Interviewer: A glutamate on a loop of the target is ringed by hydrogen bonds from the antibody's heavy CDR-H3. The target is the sporulation protein YabP, from Bacillota: MNDDLANLGQNIILEDRSKLSISGVEQVDNFNENTISLGTVRGGITIKGEDLNISKLNLEDGNVIIDGTINSITYINKEATGGKGGGFLGKMFK

The starting Fv, numbered sequentially along each chain, is: VH: EVQLVESGGGLVQPGGSLRLSCAASGYTISSYHIHWVRQAPGKGLEWIGGIKPSDGDTIFSPKFKGRFTISADTSKNTAYLQMNSLRAEDTAVYYCARASKSRGLDYWGQGTLVTVSS VL: DIQMTQSPSSLSASVGDRVTITCRASSSVRFSVFHWYQQKPGKAPKLLIYSFDTLASGVPSRFSGSRSGTDFTLTISSLQPEDFATYYCQQYDLPTGLVTFGQGTKVEIK

The predicted pose of the binder on its target:
Amino acid sequence: MNDDLANLGQNIILEDRSKLSISGVEQVDNFNENTISLGTVRGGITIKGEDLNISKLNLEDGNVIIDGTINSITYINKEATGGKGGGFLGKMFK
Amino acid sequence: EVQLVESGGGLVQPGGSLRLSCAASGYTISSYHIHWVRQAPGKGLEWIGGIKPSDGDTIFSPKFKGRFTISADTSKNTAYLQMNSLRAEDTAVYYCARASKSRGLDYWGQGTLVTVSS
Amino acid sequence: DIQMTQSPSSLSASVGDRVTITCRASSSVRFSVFHWYQQKPGKAPKLLIYSFDTLASGVPSRFSGSRSGTDFTLTISSLQPEDFATYYCQQYDLPTGLVTFGQGTKVEIK
Repeated sequence: MNDDLANLGQNIILEDRSKLSISGVEQVDNFNENTISLGTVRGGITIKGEDLNISKLNLEDGNVIIDGTINSITYINKEATGGKGGGFLGKMFK
Repeated sequence: EVQLVESGGGLVQPGGSLRLSCAASGYTISSYHIHWVRQAPGKGLEWIGGIKPSDGDTIFSPKFKGRFTISADTSKNTAYLQMNSLRAEDTAVYYCARASKSRGLDYWGQGTLVTVSS
Repeated sequence: DIQMTQSPSSLSASVGDRVTITCRASSSVRFSVFHWYQQKPGKAPKLLIYSFDTLASGVPSRFSGSRSGTDFTLTISSLQPEDFATYYCQQYDLPTGLVTFGQGTKVEIK
């Protein structure tokens, strides 16, 4: 059923430059207080900001909410994501 | 139907070793992480570690690193917990569980009892 | 090293009561994901709530999860006899891959 994540399209909603909601997320590749990298059904996304944190992460329905000060949201070519390095959260293992 | 079944528990003497198996059915283990969690009698849940079966990458609680190892055989759809230098405090029910993409442990085995006693 | 402290350690309540269980993280949890489990005596734990507030399949709507800062709350809006169980919170620290369970909260029905 949720194999159809790509068929739902993607929404990015930024409220008050401080709450960022993204749909269509397949993986979270890299993250710290200043940078979050996502793999999505529409390509990689890099978010830059300050005091970033993840307040929702549901990869079954593909929804992520990021709080903090959002400075930029950038789509990235397939080779730039480090998605192969960050993978399906699998790079959390050392 | 997704199902995990642990086996290999039993009575073992201190200093001994034991290998537990986690046989999966209803899905292919290379698609999800597998974790081992134990529960001493009357106590809470304690995470041991996990494995990404597709490439064999593992992670351990610092408490267990060095004594326990985790492996998987994707051709048998089975994960393993190797426990060495066992102590009385390792007496527990040992569970394997599958982690969803969001890292919730959505399917658990029934558990297998390991008793470490003279 | 994130530690999860649950409170209360146990409680007794009547059918129909609102029950709240709190799990507090010892430090910042910017990139942690939180889950709740229910365990009945003699059974394996069962995923109840994942990703902070999402109900697992088949879980009744009387269960809910929420977050305020480093406090994570499980609420049972109207306690039922079948809710007698021990409840565990769990964090998953994405940067390190480390997992921590809370100590558990035993819920007894009067």

Designer: That is Glu60, beside a strand held by the light chain. Every structure and outcome here is a computed prediction, not a measurement.

Interviewer: Heavy Gly50 grazes target Phe93, and light Leu94 rests on target Phe31 and Leu57. Does binding get worse or better with heavy Gly50→Leu + light Leu94→Val?

Designer: Much worse, most likely. No reliable pose emerges. Leucine may crowd the glycine's space, or valine may fall short of the hydrophobic patch.

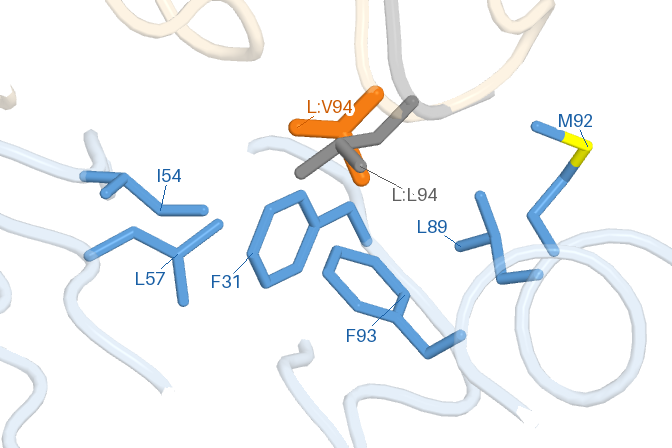
Light Leu94→Val near target Phe31, Ile54 and Leu57, with the old side chain gray, the new orange and the target blue. Here and below, any dashes link polar atoms that lie close in one sampled model; the discussion ignores those that don't recur across predictions.

Interviewer: Heavy Asp57 touches target Phe93, while heavy Ser102 hydrogen-bonds to Glu60 and the Leu59 backbone. Any benefit from heavy Asp57→Leu + Ser102→Leu?

Designer: None, it's a large predicted liability. The placement is uncertain; losing the serine hydroxyl is one plausible cause.

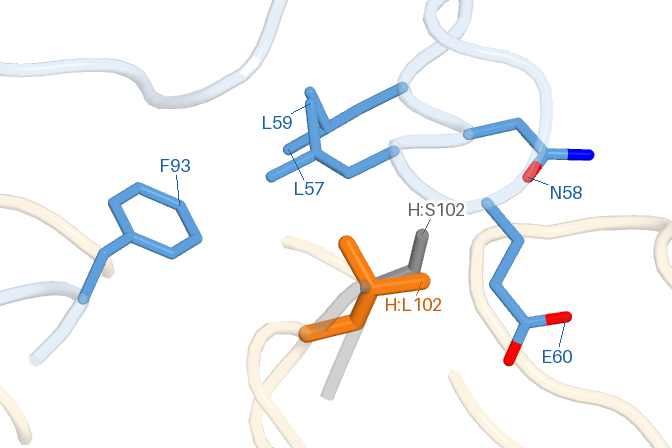
Heavy Ser102→Leu near target Leu59 and Glu60.

Interviewer: Heavy Arg103 has no lasting contact, and light Asp53 forms a salt bridge with target Lys56. Where does heavy Arg103→Trp + light Asp53→Gln land relative to the parent, our best design so far?

Designer: Below it in the predictions, without a dependable pose. Neutral glutamine cannot keep that bridge, though tryptophan's bulk could also matter.

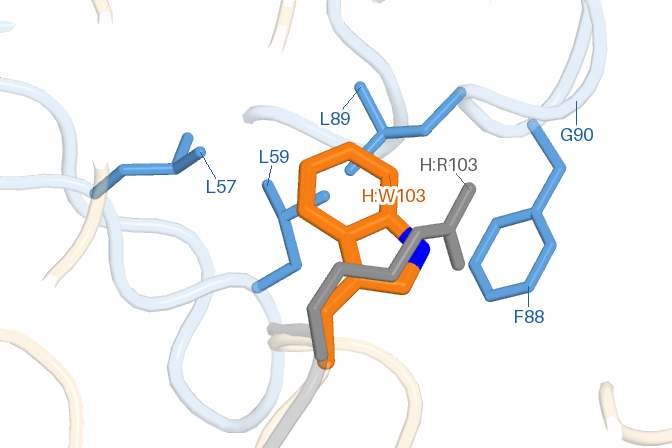
Heavy Arg103→Trp, overlaid on the parent's pose, near target Leu57, Leu59 and Phe88.

Interviewer: Heavy Ser100 hydrogen-bonds to target Glu60. Is binding worse or better with heavy Asp57→Leu + Ser100→Arg, again changing the aspartate against Phe93?

Designer: Far worse, most likely, with no convincing pose. Arginine complements glutamate's charge but may be too long here. The leucine could equally be responsible.

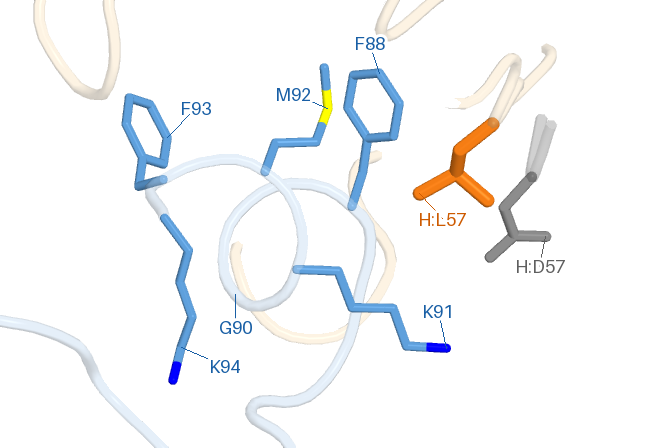
Heavy Asp57→Leu near target Phe93 and Lys94.

Interviewer: Light Arg30 bonds to target Asp51, Leu52 and Ile54 and lies against Glu33 and Asn53. Light Tyr50 brushes Asn58 and Glu60. Any gain from light Arg30→Asn + Tyr50→Arg?

Designer: No, a predicted loss. Arg50 bonds to Asn58 and pairs with Glu60, and heavy Ser102 reaches the Leu57 backbone. But Asn30 keeps only the Asn53 contact and Ile54 backbone bond. The gains apparently don't cover the costs.

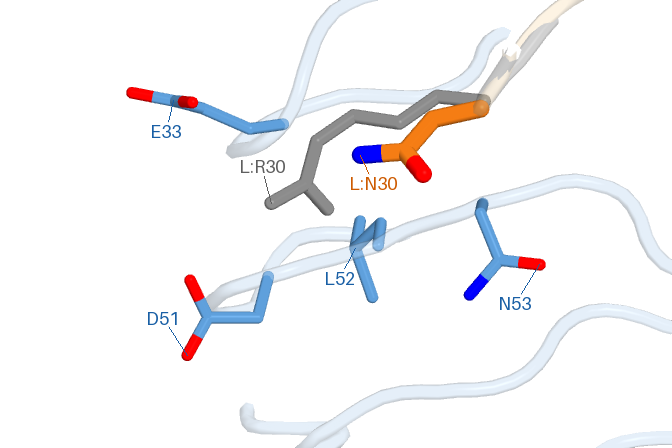
Light Arg30→Asn near target Glu33, Asp51 and Asn53.

Interviewer: Where does heavy Ser102→Arg + Arg103→His land, changing the serine on target Leu59 and Glu60 and its unengaged neighbour?

Designer: Far below the parent, as modelled, and with no trustworthy pose. Arginine probably cannot fit where serine does.

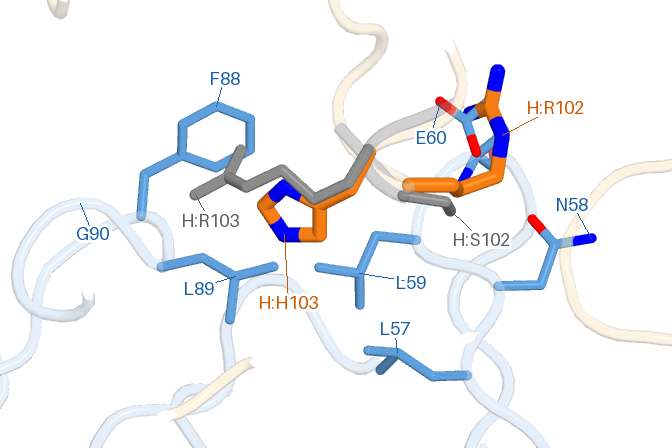
Heavy Ser102→Arg + Arg103→His, overlaid on the parent's pose, near target Leu59 and Glu60.

Interviewer: Light Phe31 nestles among target Phe31, Asn32, Ile36 and Leu52 through Ile54. Worse or better with heavy Ser100→Leu + light Phe31→Leu, which also changes a Glu60 partner?

Designer: Much worse, most likely. The pose is unresolved. Losing either a hydroxyl or a broad aromatic face could explain it.

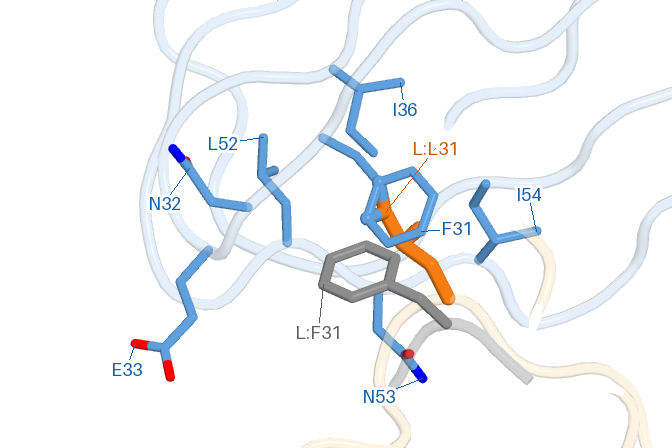
Light Phe31→Leu near target Phe31, Ile36 and Ile54.

Interviewer: Light Ser51 bonds to the target's Leu57 backbone and touches Asn58. Any benefit from light Arg30→Trp + Ser51→Lys, which also replaces the arginine on Asp51?

Designer: None, a heavy predicted cost, with no firm placement. Either larger shape might obstruct the close approach to the strand.

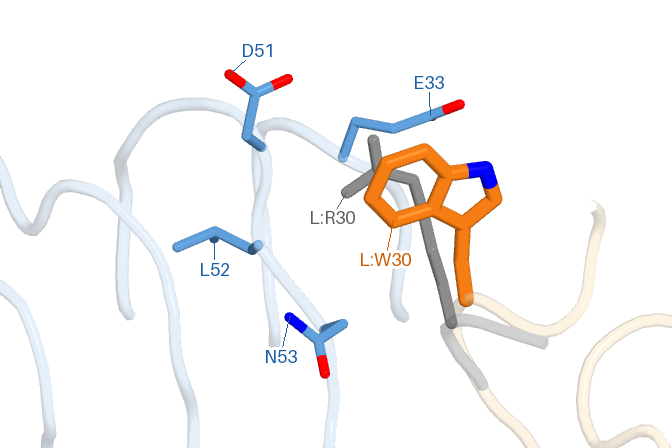
Light Arg30→Trp, overlaid on the parent's pose, near target Glu33, Asp51 and Asn53.

Interviewer: Heavy Lys101 lies on target Leu59, its backbone bonding to Glu60; light Thr96 has no persistent contact. Where does heavy Lys101→Val + light Thr96→Val land?

Designer: Far below the parent in the predictions. With no credible pose, contacts don't explain why.

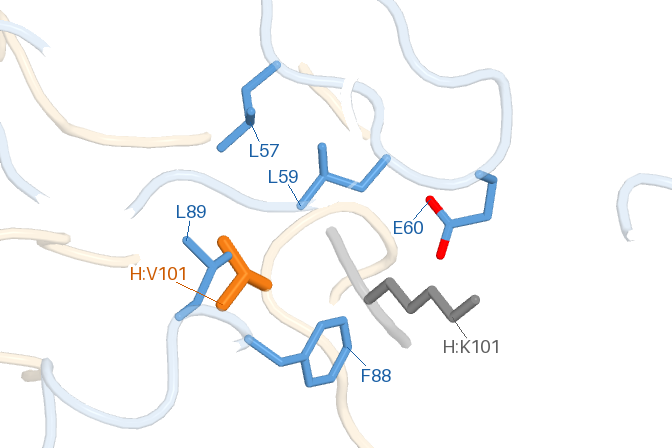
Heavy Lys101→Val, overlaid on the parent's pose, near target Leu59 and Glu60.

Interviewer: Heavy Lys52 skims target Phe93, and light Phe52 covers Ser55 and Lys56. Worse or better with heavy Lys52→Arg + light Phe52→Tyr?

Designer: Better, most likely, so this mutant becomes the parent. Arg52 settles against Phe93, and Tyr52 stays on Lys56. Light Arg67 gains a bond to the Ser55 backbone, while light Phe31 leaves Leu52. Arginine's flat tip may suit the aromatic ring, but neither edit is tested alone.

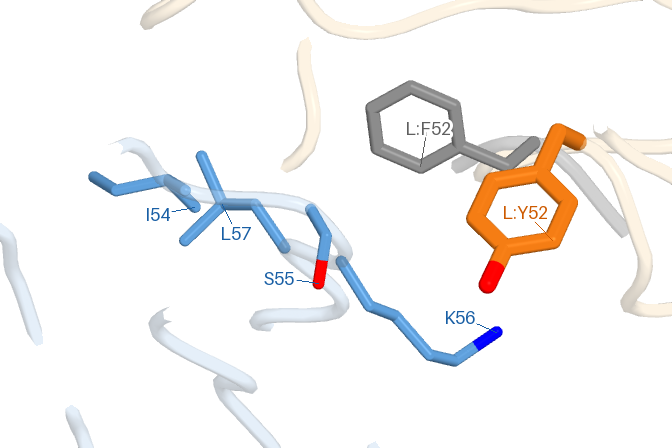
Light Phe52→Tyr near target Ser55 and Lys56.

Interviewer: Light Leu94 still rests on target Phe31 and Leu57. Any benefit from Leu94→Tyr?

Designer: No, it's a predicted liability. Tyrosine keeps those contacts and adds Met92, but its rigid, polar-tipped ring may fit the patch poorly.

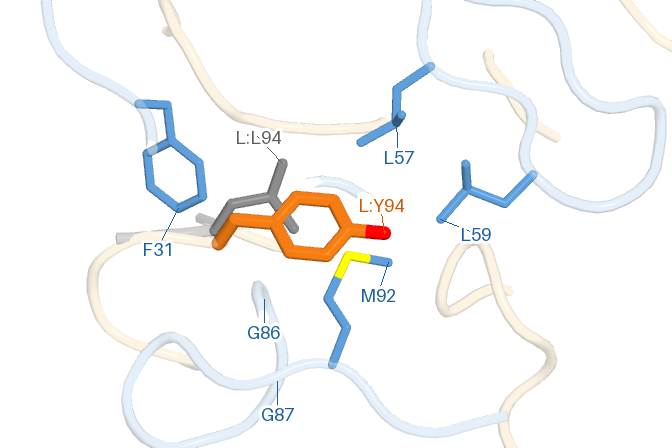
Light Leu94→Tyr near target Phe31, Leu57 and Met92.

Interviewer: And where does light Leu94→Met land, at that same spot?

Designer: Above the parent, as computed, and replaces it. Methionine keeps target Phe31 and Leu57 and adds Val28 and Ile54. A flexible, nonpolar chain seems to reach further into the patch.

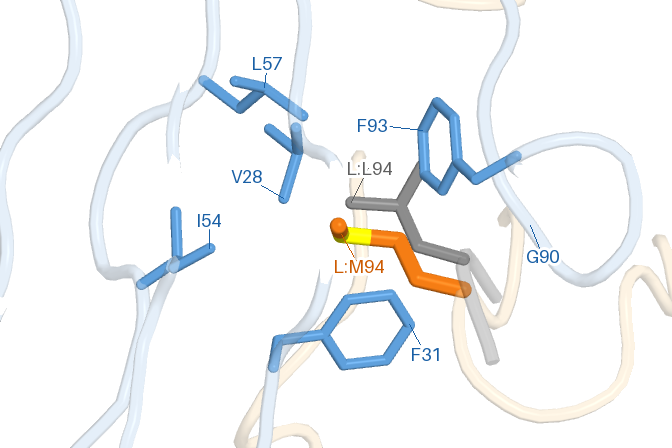
Light Leu94→Met near target Val28, Phe31, Ile54 and Leu57.

Interviewer: Heavy His33 now touches target Met92, and light Arg30 pairs with Glu33 while keeping its backbone bonds. Worse or better with heavy His33→Leu + light Arg30→Thr?

Designer: Most likely neither, so the parent stays. The pose shifts: Leu33 meets Phe93, Thr30 retains only Asn53, and light Phe31 gains a backbone bond to Asn53. These may offset the arginine's lost bonds.

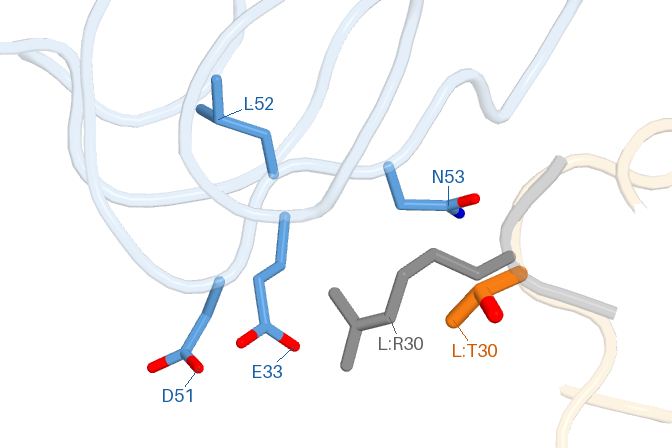
Light Arg30→Thr near target Glu33, Asp51 and Asn53.

Interviewer: Any benefit from light Arg30→His + Met94→Lys, changing the partners of target Glu33 and the hydrophobic patch?

Designer: None, a large predicted setback, with no secure pose. Burying lysine's charge is probably costly, though histidine may contribute.

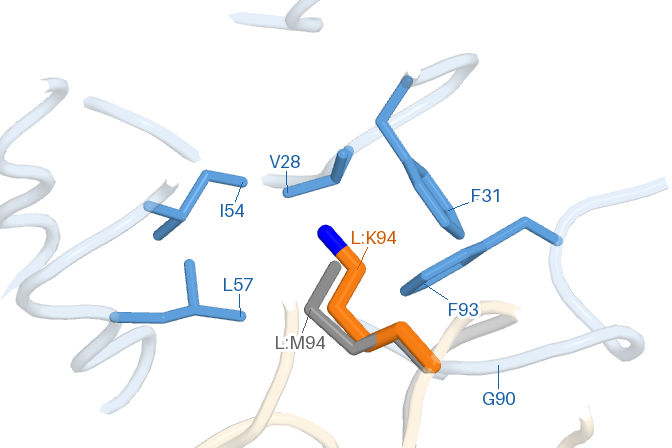
Light Met94→Lys, overlaid on the parent's pose, near target Val28, Phe31 and Ile54.

Interviewer: With heavy His33 on target Met92 and heavy Ser100 bonded to Glu60, where does heavy His33→Tyr + Ser100→Thr land?

Designer: Above the parent in the predictions, and both edits carry forward. The pose shifts, with Tyr33 against Lys94. Thr100 keeps the Glu60 bond and adds packing, plausibly through its methyl group. Heavy Arg103 and light Tyr92 reach Phe93, and Arg103 bonds to the Lys94 backbone. Either edit could drive the gain.

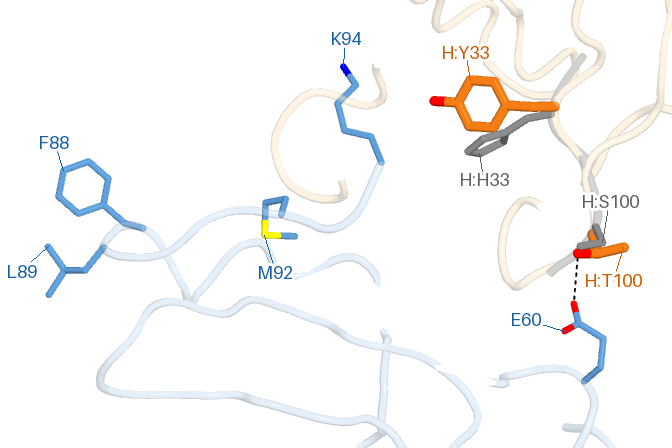
Heavy His33→Tyr + Ser100→Thr near target Glu60, Met92 and Lys94.

Interviewer: Heavy Ser102 still bonds to target Leu59 and Glu60. Worse or better with Ser102→Tyr?

Designer: Far worse, most likely. Tyrosine lies against Leu57 and Leu59, but the Glu60 bonds from heavy positions 100 to 102 vanish, as does Arg103's contact with Phe93. The ring seems too large, consistent with the leucine and arginine mutants here.

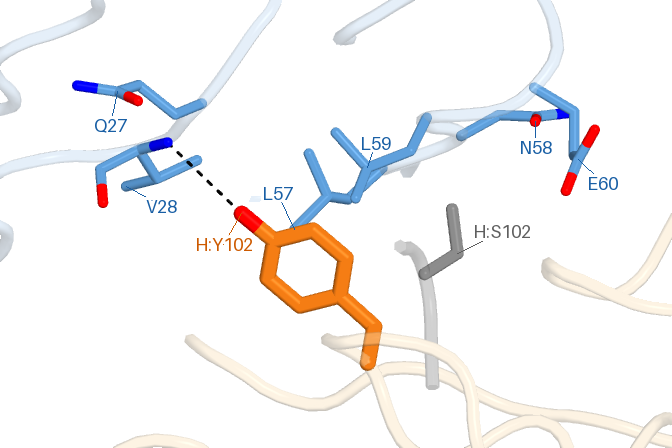
Heavy Ser102→Tyr near target Leu57, Leu59 and Glu60.

Interviewer: Which design comes out best overall?

Designer: The one carrying heavy His33→Tyr + Lys52→Arg + Ser100→Thr and light Phe52→Tyr + Leu94→Met. It is predicted to bind far better than the start, with a confidently modelled interface: VH: EVQLVESGGGLVQPGGSLRLSCAASGYTISSYYIHWVRQAPGKGLEWIGGIRPSDGDTIFSPKFKGRFTISADTSKNTAYLQMNSLRAEDTAVYYCARATKSRGLDYWGQGTLVTVSS VL: DIQMTQSPSSLSASVGDRVTITCRASSSVRFSVFHWYQQKPGKAPKLLIYSYDTLASGVPSRFSGSRSGTDFTLTISSLQPEDFATYYCQQYDMPTGLVTFGQGTKVEIK

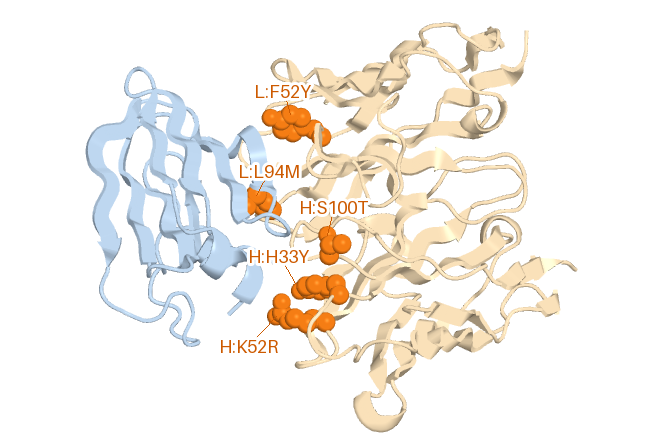
The final complex, target pale blue and binder pale orange, with side chains that differ from the start as orange spheres.

Interviewer: What does this target want from a binder?

Designer: The predictions favor small hydroxyl side chains at target Glu60: threonine at heavy 100 and serine at heavy 102, with heavy Lys101 between them lying on Leu59. They favor flexible, nonpolar methionine at light 94 for the patch of Val28, Phe31, Ile54 and Leu57, with aromatic light Phe31 alongside.

Along the target's strand, light Ser51 bonds to the backbone, while light Tyr52 and Asp53 meet Lys56. Light Arg30 pairs with Glu33, though one threonine mutant holds level. Heavy Tyr33, Asp57 and Arg103 and light Tyr92 hold the target's tail at Phe93 and Lys94. Most of these preferences rest on paired edits or modelled contacts alone.

The clearest things to avoid are bulk at heavy 102 and tyrosine at light 94. Paired mutants also argue against large residues at heavy 100, rings at light 30, charge at light 94, and trading hydrogen bonds for extra hydrophobic contact.